# Nanobody replacements against arsenate reductase

The target is an arsenate reductase from Actinomycetes, and the sequence used here may be one domain of the protein.

Target sequence: MSTSWVPDACTLPTAEQPLRVAEFDRLFARTLRSVRRTGPTAIELELGLDARPELDDLIARETSCCSFFAFTVTSAGSGLRLGVTVPAAQTAVLDAFAERLPR

Starting binder, a nanobody (VHH) of 120 residues: ELQLVESGGGLVQAGGSLTVSCAASGDISLVLYAGWSRQAPGKERELVAEIRYAGNTYYADTVKGRFTISRDNAKNTLYLQMNSLKPEDTAMYYCAADSGKNVGYDYDHWGQGTQVTVSG

Computed backbone of the complex, before any changes:
């Protein structure tokens, strides 16, 4: 089954659109608990446990084509920890990703 | 764990310049937002300037063009350069940071403040 969330042509994330799957914004607005920038290429998010099914789906859809984002999800106590990393050449895209997160 | 300590305040003549500094105990380069707020007696606290992780800056309209925020990661210090000072800039100046620990809250770490008094 094709997904309507992924562009027909595989395009890389950009500073103007760090994530191609738009539902990430709403998921983060609902579930994000904390954000920690761990370096120029890495950011760590804490989400509520109820985010897991949607987060897994959105990550799968985002990474189904051409992406340099790496996502690592672990359960930790009462929440989820989401690690997000990019190659060194793409730190501006990670910066843009971080700027879209709820404050 | 992150602690912020301001310094550099003092008395300055109208039209003069002053730099206030904010020394951090934690790694200031990793905070999401850091900035300066000010509060005059009997008035509400006002965000004056803010610098984001990637270096983008914000300034209140009342100080735009006169004040410059900067961050020196090697010295773990945030600065506010204040030029063309006016008596209405007189206030206690507070350094603050948003660590990201609690999304939906404003700055979660605050210094004790440094007094800037502009005479003239």
């Amino acid at each position: 089954m094709s997904t309507s969330w992924v562009p027909d042509a595989c395009t890389l994330p950009t500073a103007e659109q760090p994530l191609r799957v738009a539902e990430f914004d709403r998921l983060f607005a609902r579930t994000l608990r904390s954000v920690r920038r761990t370096g120029p290429t890495a950011i760590e998010l804490e989400l509520g446990l109820d985010a897991r099914p949607e987060l897994d789906d959105l990550i799968a859809r985002e990474t189904s084509c051409c992406s340099f984002f790496a996502f690592t999800v672990t359960s930790a106590g009462s929440g989820l920890r989401l690690g997000v990393t990019v190659p060194a050449a793409q730190t501006a895209v990670l910066d843009a990703f971080a700027e879209r997160l709820p404050r | 764990e992150l602690q912020l300590v301001e310094s550099g305040g003092g008395l300055v003549q109208a039209g003069g310049s002053l730099t206030v500094s904010c020394a951090a105990s934690g790694d200031i380069s990793l905070v999401l937002y850091a900035g300066w707020s000010r509060q005059a007696p009997g008035k509400e606290r006002e965000l004056v300037a803010e610098i984001r992780y990637a270096g983008n800056t914000y300034y209140a309209d009342t100080v735009k063009g006169r004040f410059t925020i900067s961050r020196d990661n090697a010295k773990n210090t945030l600065y506010l350069q204040m030029n063309s000072l006016k008596p209405e800039d007189t206030a206690m100046y507070y350094c603050a940071a948003d660590s990201g620990k609690n999304v939906g809250y404003d700055y979660d770490h605050w210094g004790q403040g440094t007094q800037v008094t502009v005479s003239g």

The site on the target comprises a strand from R33 to G39, the flanking loop residues L32 and P40, the helix residues D95, A98 and E99, and P102 and R103 at the end of the chain. Numbering is sequential along each chain and follows no antibody scheme. All structures and binding effects described here are computed, not measured.

Each mutant is made from the best design so far and compared with it, and every replacement is in the binder. The starting design has no reliably predicted position on the target.

## 1. E50Y

Q: How is predicted binding affected by E50Y?

A: Negatively. An acidic side chain in CDR2 becomes a larger, neutral aromatic one. Neither design can be placed on the target with confidence, so contacts cannot explain the drop.

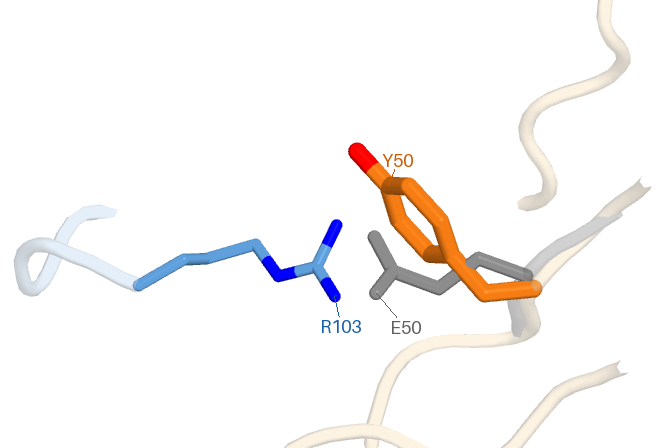
E50Y near target R103, with the old binder laid onto the new pose; the old side chain is gray, the new one orange and target residues blue. Here and below, any dashes link polar atoms that lie close in one sampled model; the text counts only contacts that most of the models share.

## 2. K101W

Q: Can you say whether K101W raises predicted binding?

A: It doesn't; it lowers it. A flexible, positive lysine in CDR3 gives way to bulky tryptophan. The pose is uncertain before and after, which leaves the cause open.

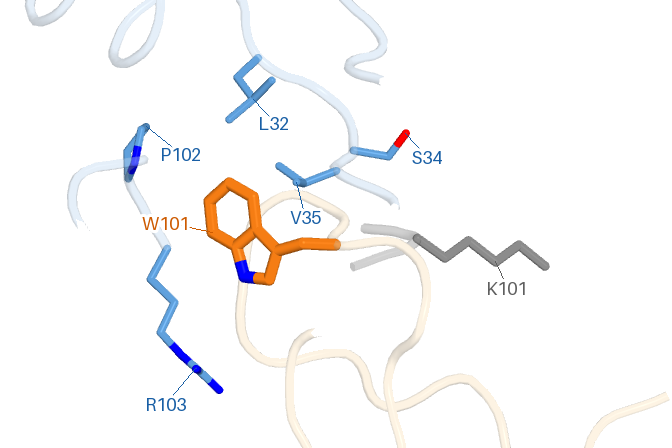
K101W with target L32, S34, V35, P102 and R103.

## 3. R52L

Q: Is R52L expected to increase the binder's affinity for the target?

A: No; a decrease is expected. Leucine removes a positive charge and hydrogen-bond donors from CDR2, but without a dependable pose for either design, no lost partner can be named.

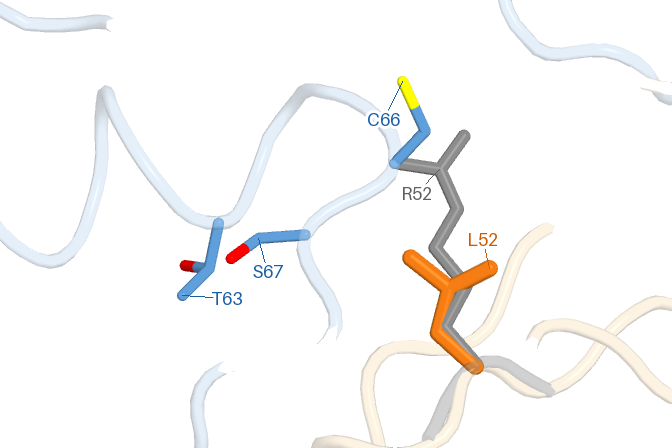
R52L with target T63, C66 and S67, the old binder laid onto the new pose.

## 4. G104N

Q: What does G104N do to modelled binding?

A: It weakens it. Asparagine adds a polar side chain to CDR3 and may restrict a backbone that glycine leaves flexible. This is tentative, since neither design docks convincingly.

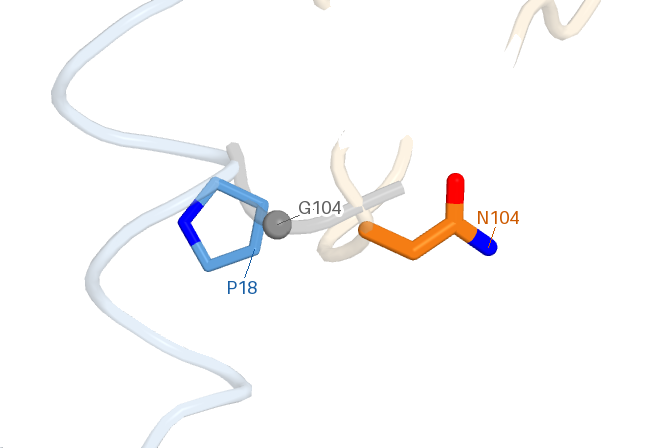
G104N with target P18, the old binder laid onto the new pose.

## 5. V103Y

Q: Does V103Y raise computed binding?

A: It doesn't; it lowers it. A compact, branched CDR3 side chain becomes a large ring, and neither model is certain enough to show why that hurts. The start remains the best design so far.

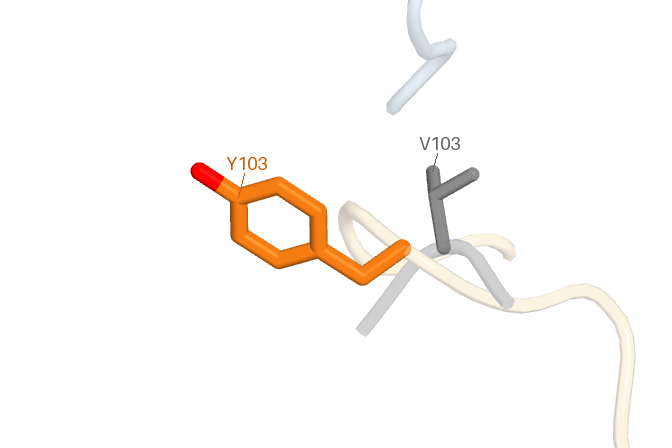
V103Y, the old binder laid onto the new pose, with no target residue close enough to draw.

## 6. A54S

Q: Is A54S expected to increase affinity?

A: Yes, an increase is expected. The binder now has a well-defined pose, in which its CDR2 residue S54 rests against target D95 and hydrogen-bonds to target E99. Serine adds only a hydroxyl to alanine, and that small donor plausibly suits this acidic face of the helix. A54S is carried forward.

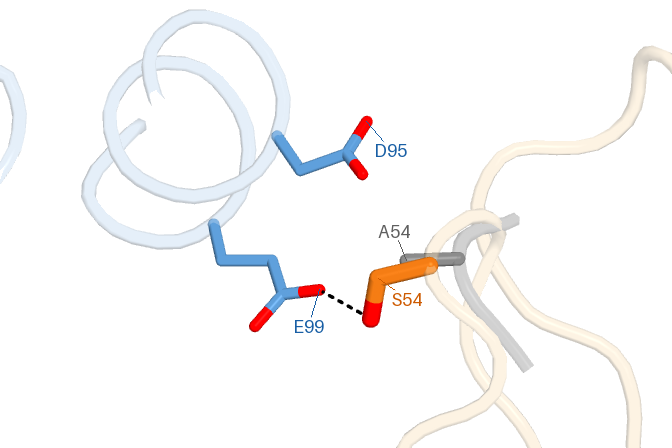
A54S with target D95 and E99.

## 7. G100F

Q: How is predicted binding affected by G100F?

A: Very negatively. Binder G100, in CDR3, forms a backbone-to-backbone hydrogen bond with V35 on the target strand. With phenylalanine there, the pose becomes uncertain. A large, rigid ring may be hard to fit so close to the strand, though that need not hold for other side chains.

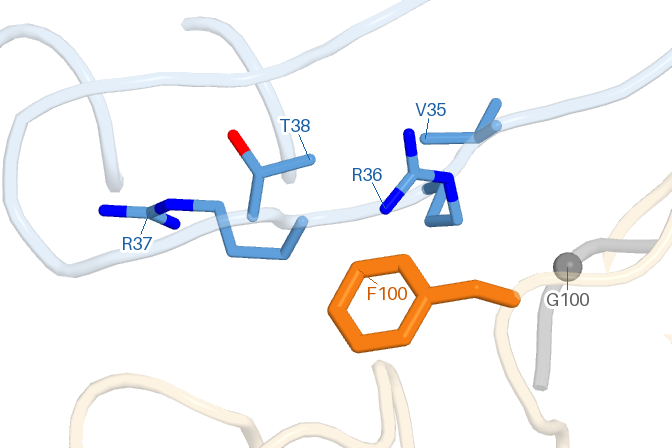
G100F with target V35, R36, R37 and T38, the mutant laid onto the earlier design's pose.

## 8. Y33E

Q: Can you say whether Y33E raises modelled binding?

A: It doesn't; it lowers it sharply. Binder Y33, in CDR1, lies against target R103, whereas the mutant has no reliable placement. Glutamate could in principle pair with arginine, but the result suggests that the broad face of an aromatic ring serves better here.

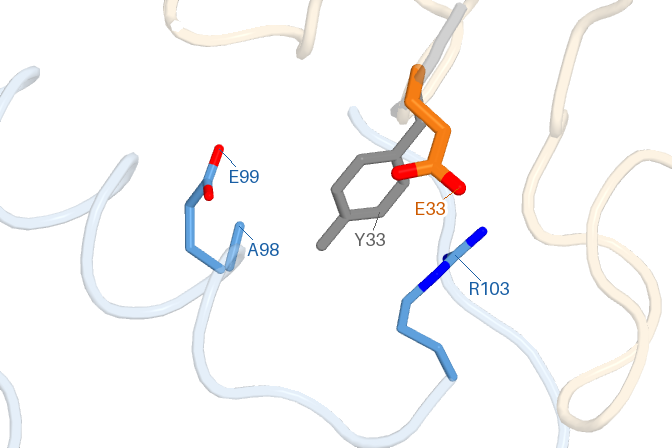
Y33E with target A98, E99 and R103.

## 9. D98Q

Q: Is D98Q expected to strengthen binding?

A: No; a large decrease is expected. Binder D98, in CDR3, makes a salt bridge with target R103. Glutamine is longer and uncharged, and the mutant cannot be docked with confidence. Either the lost charge or a change in loop shape could be responsible.

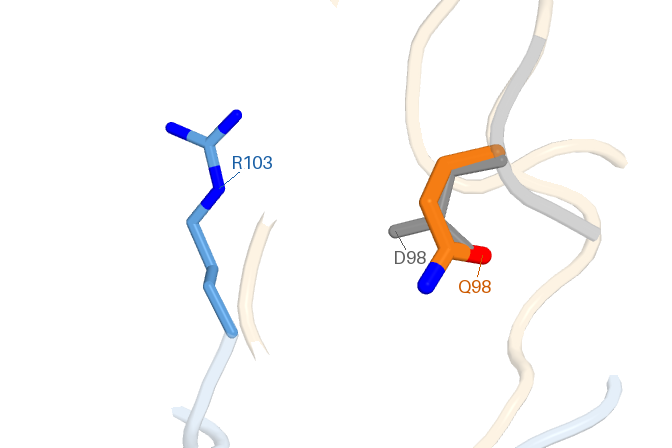
D98Q with target R103.

## 10. S99T/Y105R

Q: How does S99T/Y105R affect predicted binding?

A: Positively, and by a wide margin. Binder position 99 only grazes target V35, as serine or threonine, and binder position 105 hardly reaches target R103, as tyrosine or arginine. The contacts do not explain the gain, and neither CDR3 replacement can be credited alone. Both are carried forward alongside A54S.

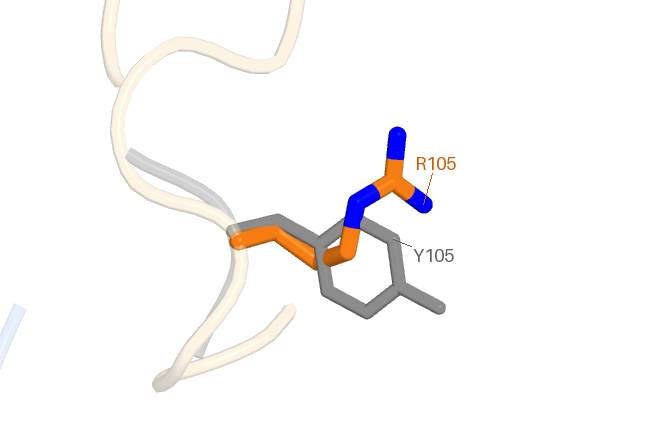
Y105R, with no target residue close enough to draw.

## 11. Y33R/K101D

Q: Does Y33R/K101D raise computed binding?

A: It doesn't; it lowers it greatly. At binder position 33, the ring resting on target R103 becomes an arginine, bringing two positive charges together. At binder position 101, a lysine that skims target R33, S34 and V35 becomes an aspartate with a salt bridge to target R36.

Elsewhere, binder N56 gains a hydrogen bond to target E99. However, binder E50 and R52 lose their salt bridges to target R103 and E99, respectively, and binder Y53 leaves target P40. The losses appear to outweigh the new bonds, though this mutant cannot separate the two replacements.

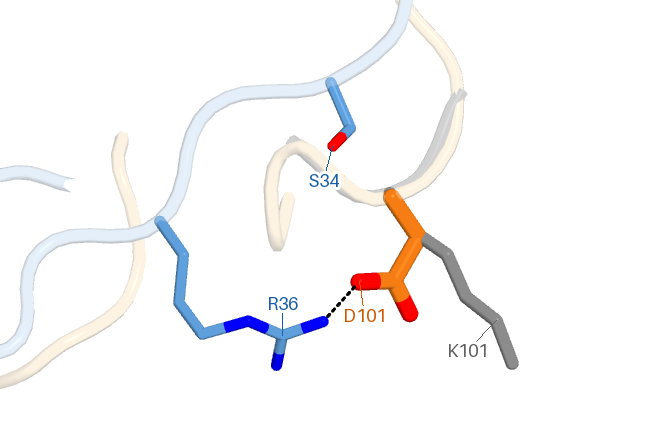
K101D with target S34 and R36.

## 12. L32F

Q: Is L32F expected to increase affinity?

A: No; a steep decrease is expected. Binder L32, in CDR1, sits against target V35. Phenylalanine keeps that contact and also reaches target R36, R37 and A98. Meanwhile binder Y53 gains contact with target D95 but loses target P40 and its hydrogen bond to the target G39 backbone. The ring may be nudging its neighbors out of place, so touching more residues need not mean fitting better.

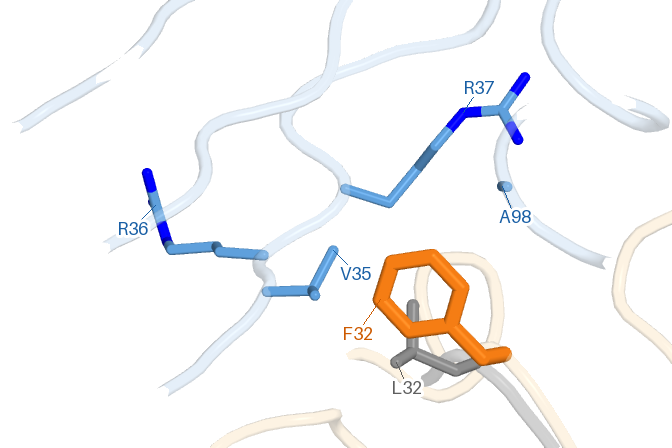
L32F with target V35, R36, R37 and A98.

## 13. V103Y

Q: How is predicted binding affected by V103Y, now on top of A54S/S99T/Y105R?

A: Very negatively. Binder V103 nestles among target L32, R33, S34 and P102, and its backbone hydrogen-bonds to that of target R33. The tyrosine mutant has no dependable pose. The space probably suits a compact hydrophobic group, which would also agree with mutant 5.

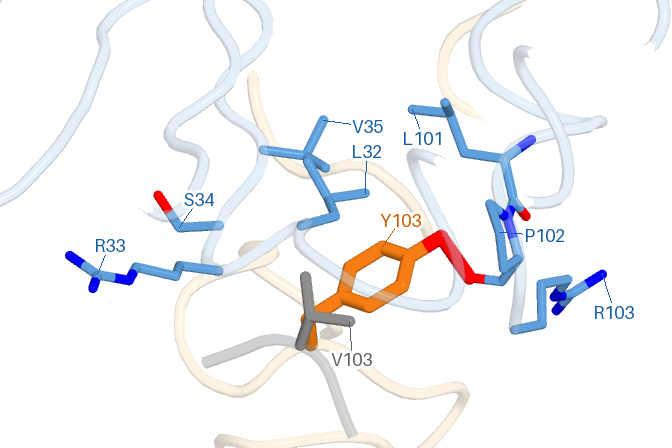
V103Y with target L32, R33, S34, V35, L101, P102 and R103.

## 14. G104I

Q: Can you say whether G104I raises modelled binding?

A: It doesn't; it lowers it substantially. Binder G104 shares a backbone hydrogen bond with target R103, and isoleucine leaves the binder's placement in doubt. Since polar asparagine also fares worse than glycine, this position may need glycine's small size or backbone freedom.

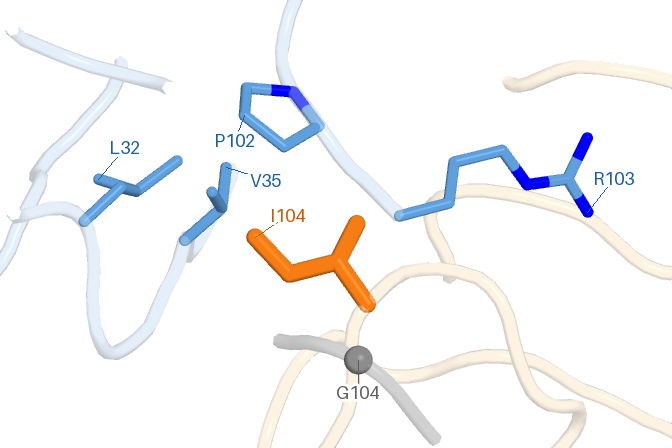
G104I with target L32, V35, P102 and R103, the mutant laid onto the earlier design's pose.

## 15. Y53W

Q: Is Y53W expected to increase affinity for the target?

A: No; a large decrease is expected. Binder Y53, in CDR2, lies against target R37 and P40 and hydrogen-bonds to the backbone of target G39. With tryptophan, no trustworthy pose emerges. The side chain is still aromatic, but it lacks the hydroxyl and may be too wide for this spot.

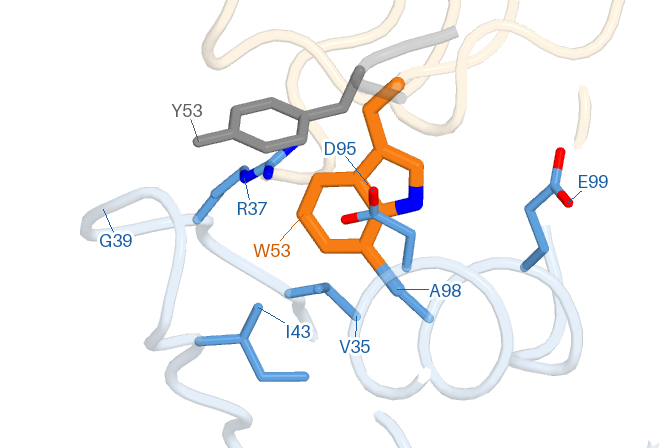
Y53W with target V35, R37, G39, I43, D95, A98 and E99.

## 16. E50Y

Q: What does E50Y do to predicted binding in the best design so far?

A: It weakens it severely. Binder E50 forms a salt bridge with target R103, while tyrosine makes no consistent contact with the target. The drop echoes mutant 1, and the likely reason is that the target arginine loses a negative partner and gets nothing in return.

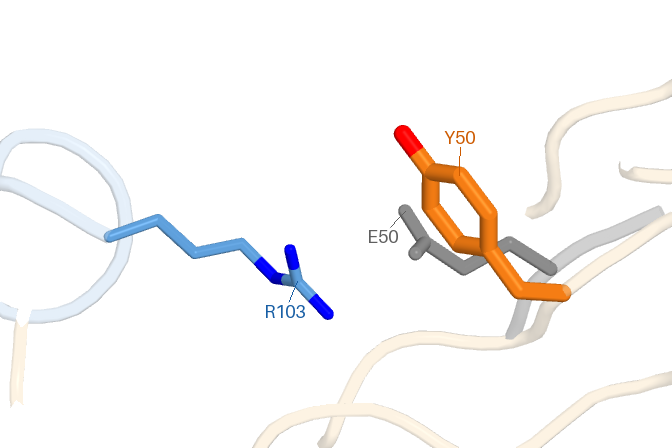
E50Y with target R103.

## 17. S54D/K101Q

Q: Does S54D/K101Q raise computed binding?

A: It doesn't; it lowers it sharply. Beforehand, binder S54 touches target D95 and hydrogen-bonds to target E99, while binder K101 only brushes target R33, S34 and V35. The mutant's pose is uncertain. Aspartate could be repelled by the two target acids, but the lysine's charge disappears in the same step, so neither replacement can take the blame alone.

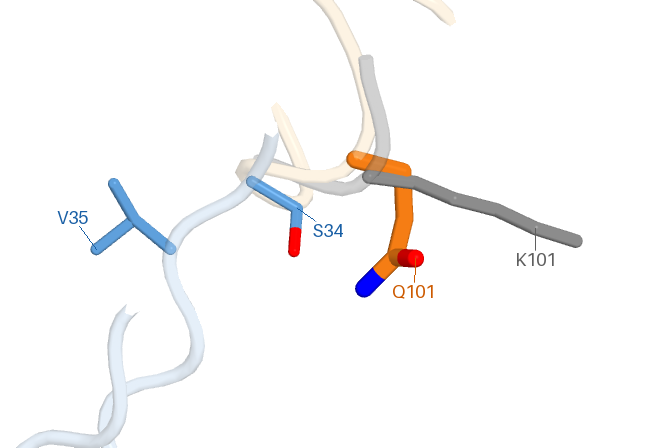
K101Q with target S34 and V35, the mutant laid onto the earlier design's pose.

## 18. G100I

Q: Is G100I expected to increase affinity?

A: Yes, an increase is expected. Binder position 100 trades its backbone hydrogen bond with target V35 for packing against target R36. Binder L30, in CDR1, also comes to rest on target R37, T38 and G39. In exchange, binder Y53 loses its contacts with target G39 and P40, and binder D98 loses its salt bridge with target R103.

The added packing along the strand seems to outweigh those losses. Isoleucine may fit where phenylalanine does not because it is smaller and has no rigid ring. G100I is carried forward.

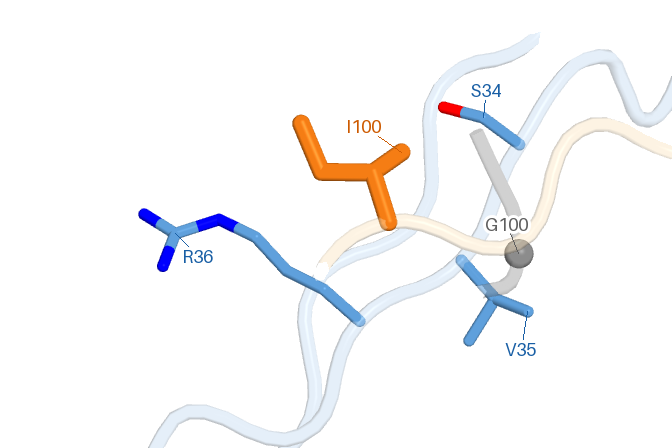
G100I with target S34, V35 and R36.

## 19. K101D

Q: How is predicted binding affected by K101D on its own?

A: Very negatively. Binder K101 now makes a backbone-to-backbone hydrogen bond with target V35. It also lies against target R103 and hydrogen-bonds to that residue's backbone, although both side chains are positive. Aspartate would remove this repulsion, yet the mutant has no reliable pose. Lysine's reach and hydrogen bonding probably count for more than the charge mismatch.

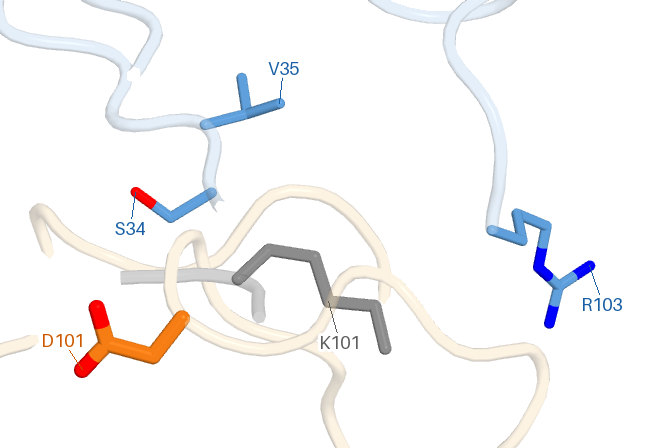
K101D with target S34, V35 and R103.

## The best design overall

Mutant 18 is the best of the series. It carries A54S/S99T/G100I/Y105R, is predicted to bind far better than the start, and has a confidently modelled interface.

Final sequence: ELQLVESGGGLVQAGGSLTVSCAASGDISLVLYAGWSRQAPGKERELVAEIRYSGNTYYADTVKGRFTISRDNAKNTLYLQMNSLKPEDTAMYYCAADTIKNVGRDYDHWGQGTQVTVSG

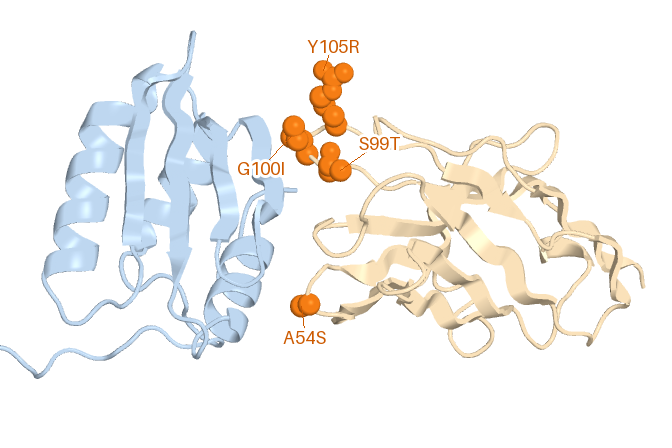
The whole final complex, with the target pale blue, the binder pale orange and the side chains that differ from the start as orange spheres.

## What this target wants from a binder

Along the target strand, the predictions favor backbone pairing supported by medium-sized aliphatic side chains. Binder K101 and V103 pair with the backbones of target V35 and R33, while binder L30, L32 and I100 cover the stretch from target V35 to G39. Aromatic replacements at binder positions 32, 100, 101 and 103 all lower predicted binding.

Around target R103, the models favor a binder with an aromatic ring at Y33, an acid at E50, a long lysine at K101 and glycine at G104. Binder D98 is preferred to glutamine, although its salt bridge is absent from the final interface. Binder T99 and R105 are favored as a pair, for reasons the contacts do not reveal.

At the target's acidic helix, the predictions favor hydrogen-bond donors and a positive charge. Binder R52 forms a salt bridge with target E99, and binder S54 and N56 hydrogen-bond to the same residue. Binder Y53 spans target D95 and R37 and is preferred to the wider tryptophan.

The predictions therefore argue against adding aromatic bulk, giving binder position 104 a side chain, or removing the charges at binder positions 50 and 52. They also argue against adding an acid merely because a target arginine is near, as Y33E and K101D both show.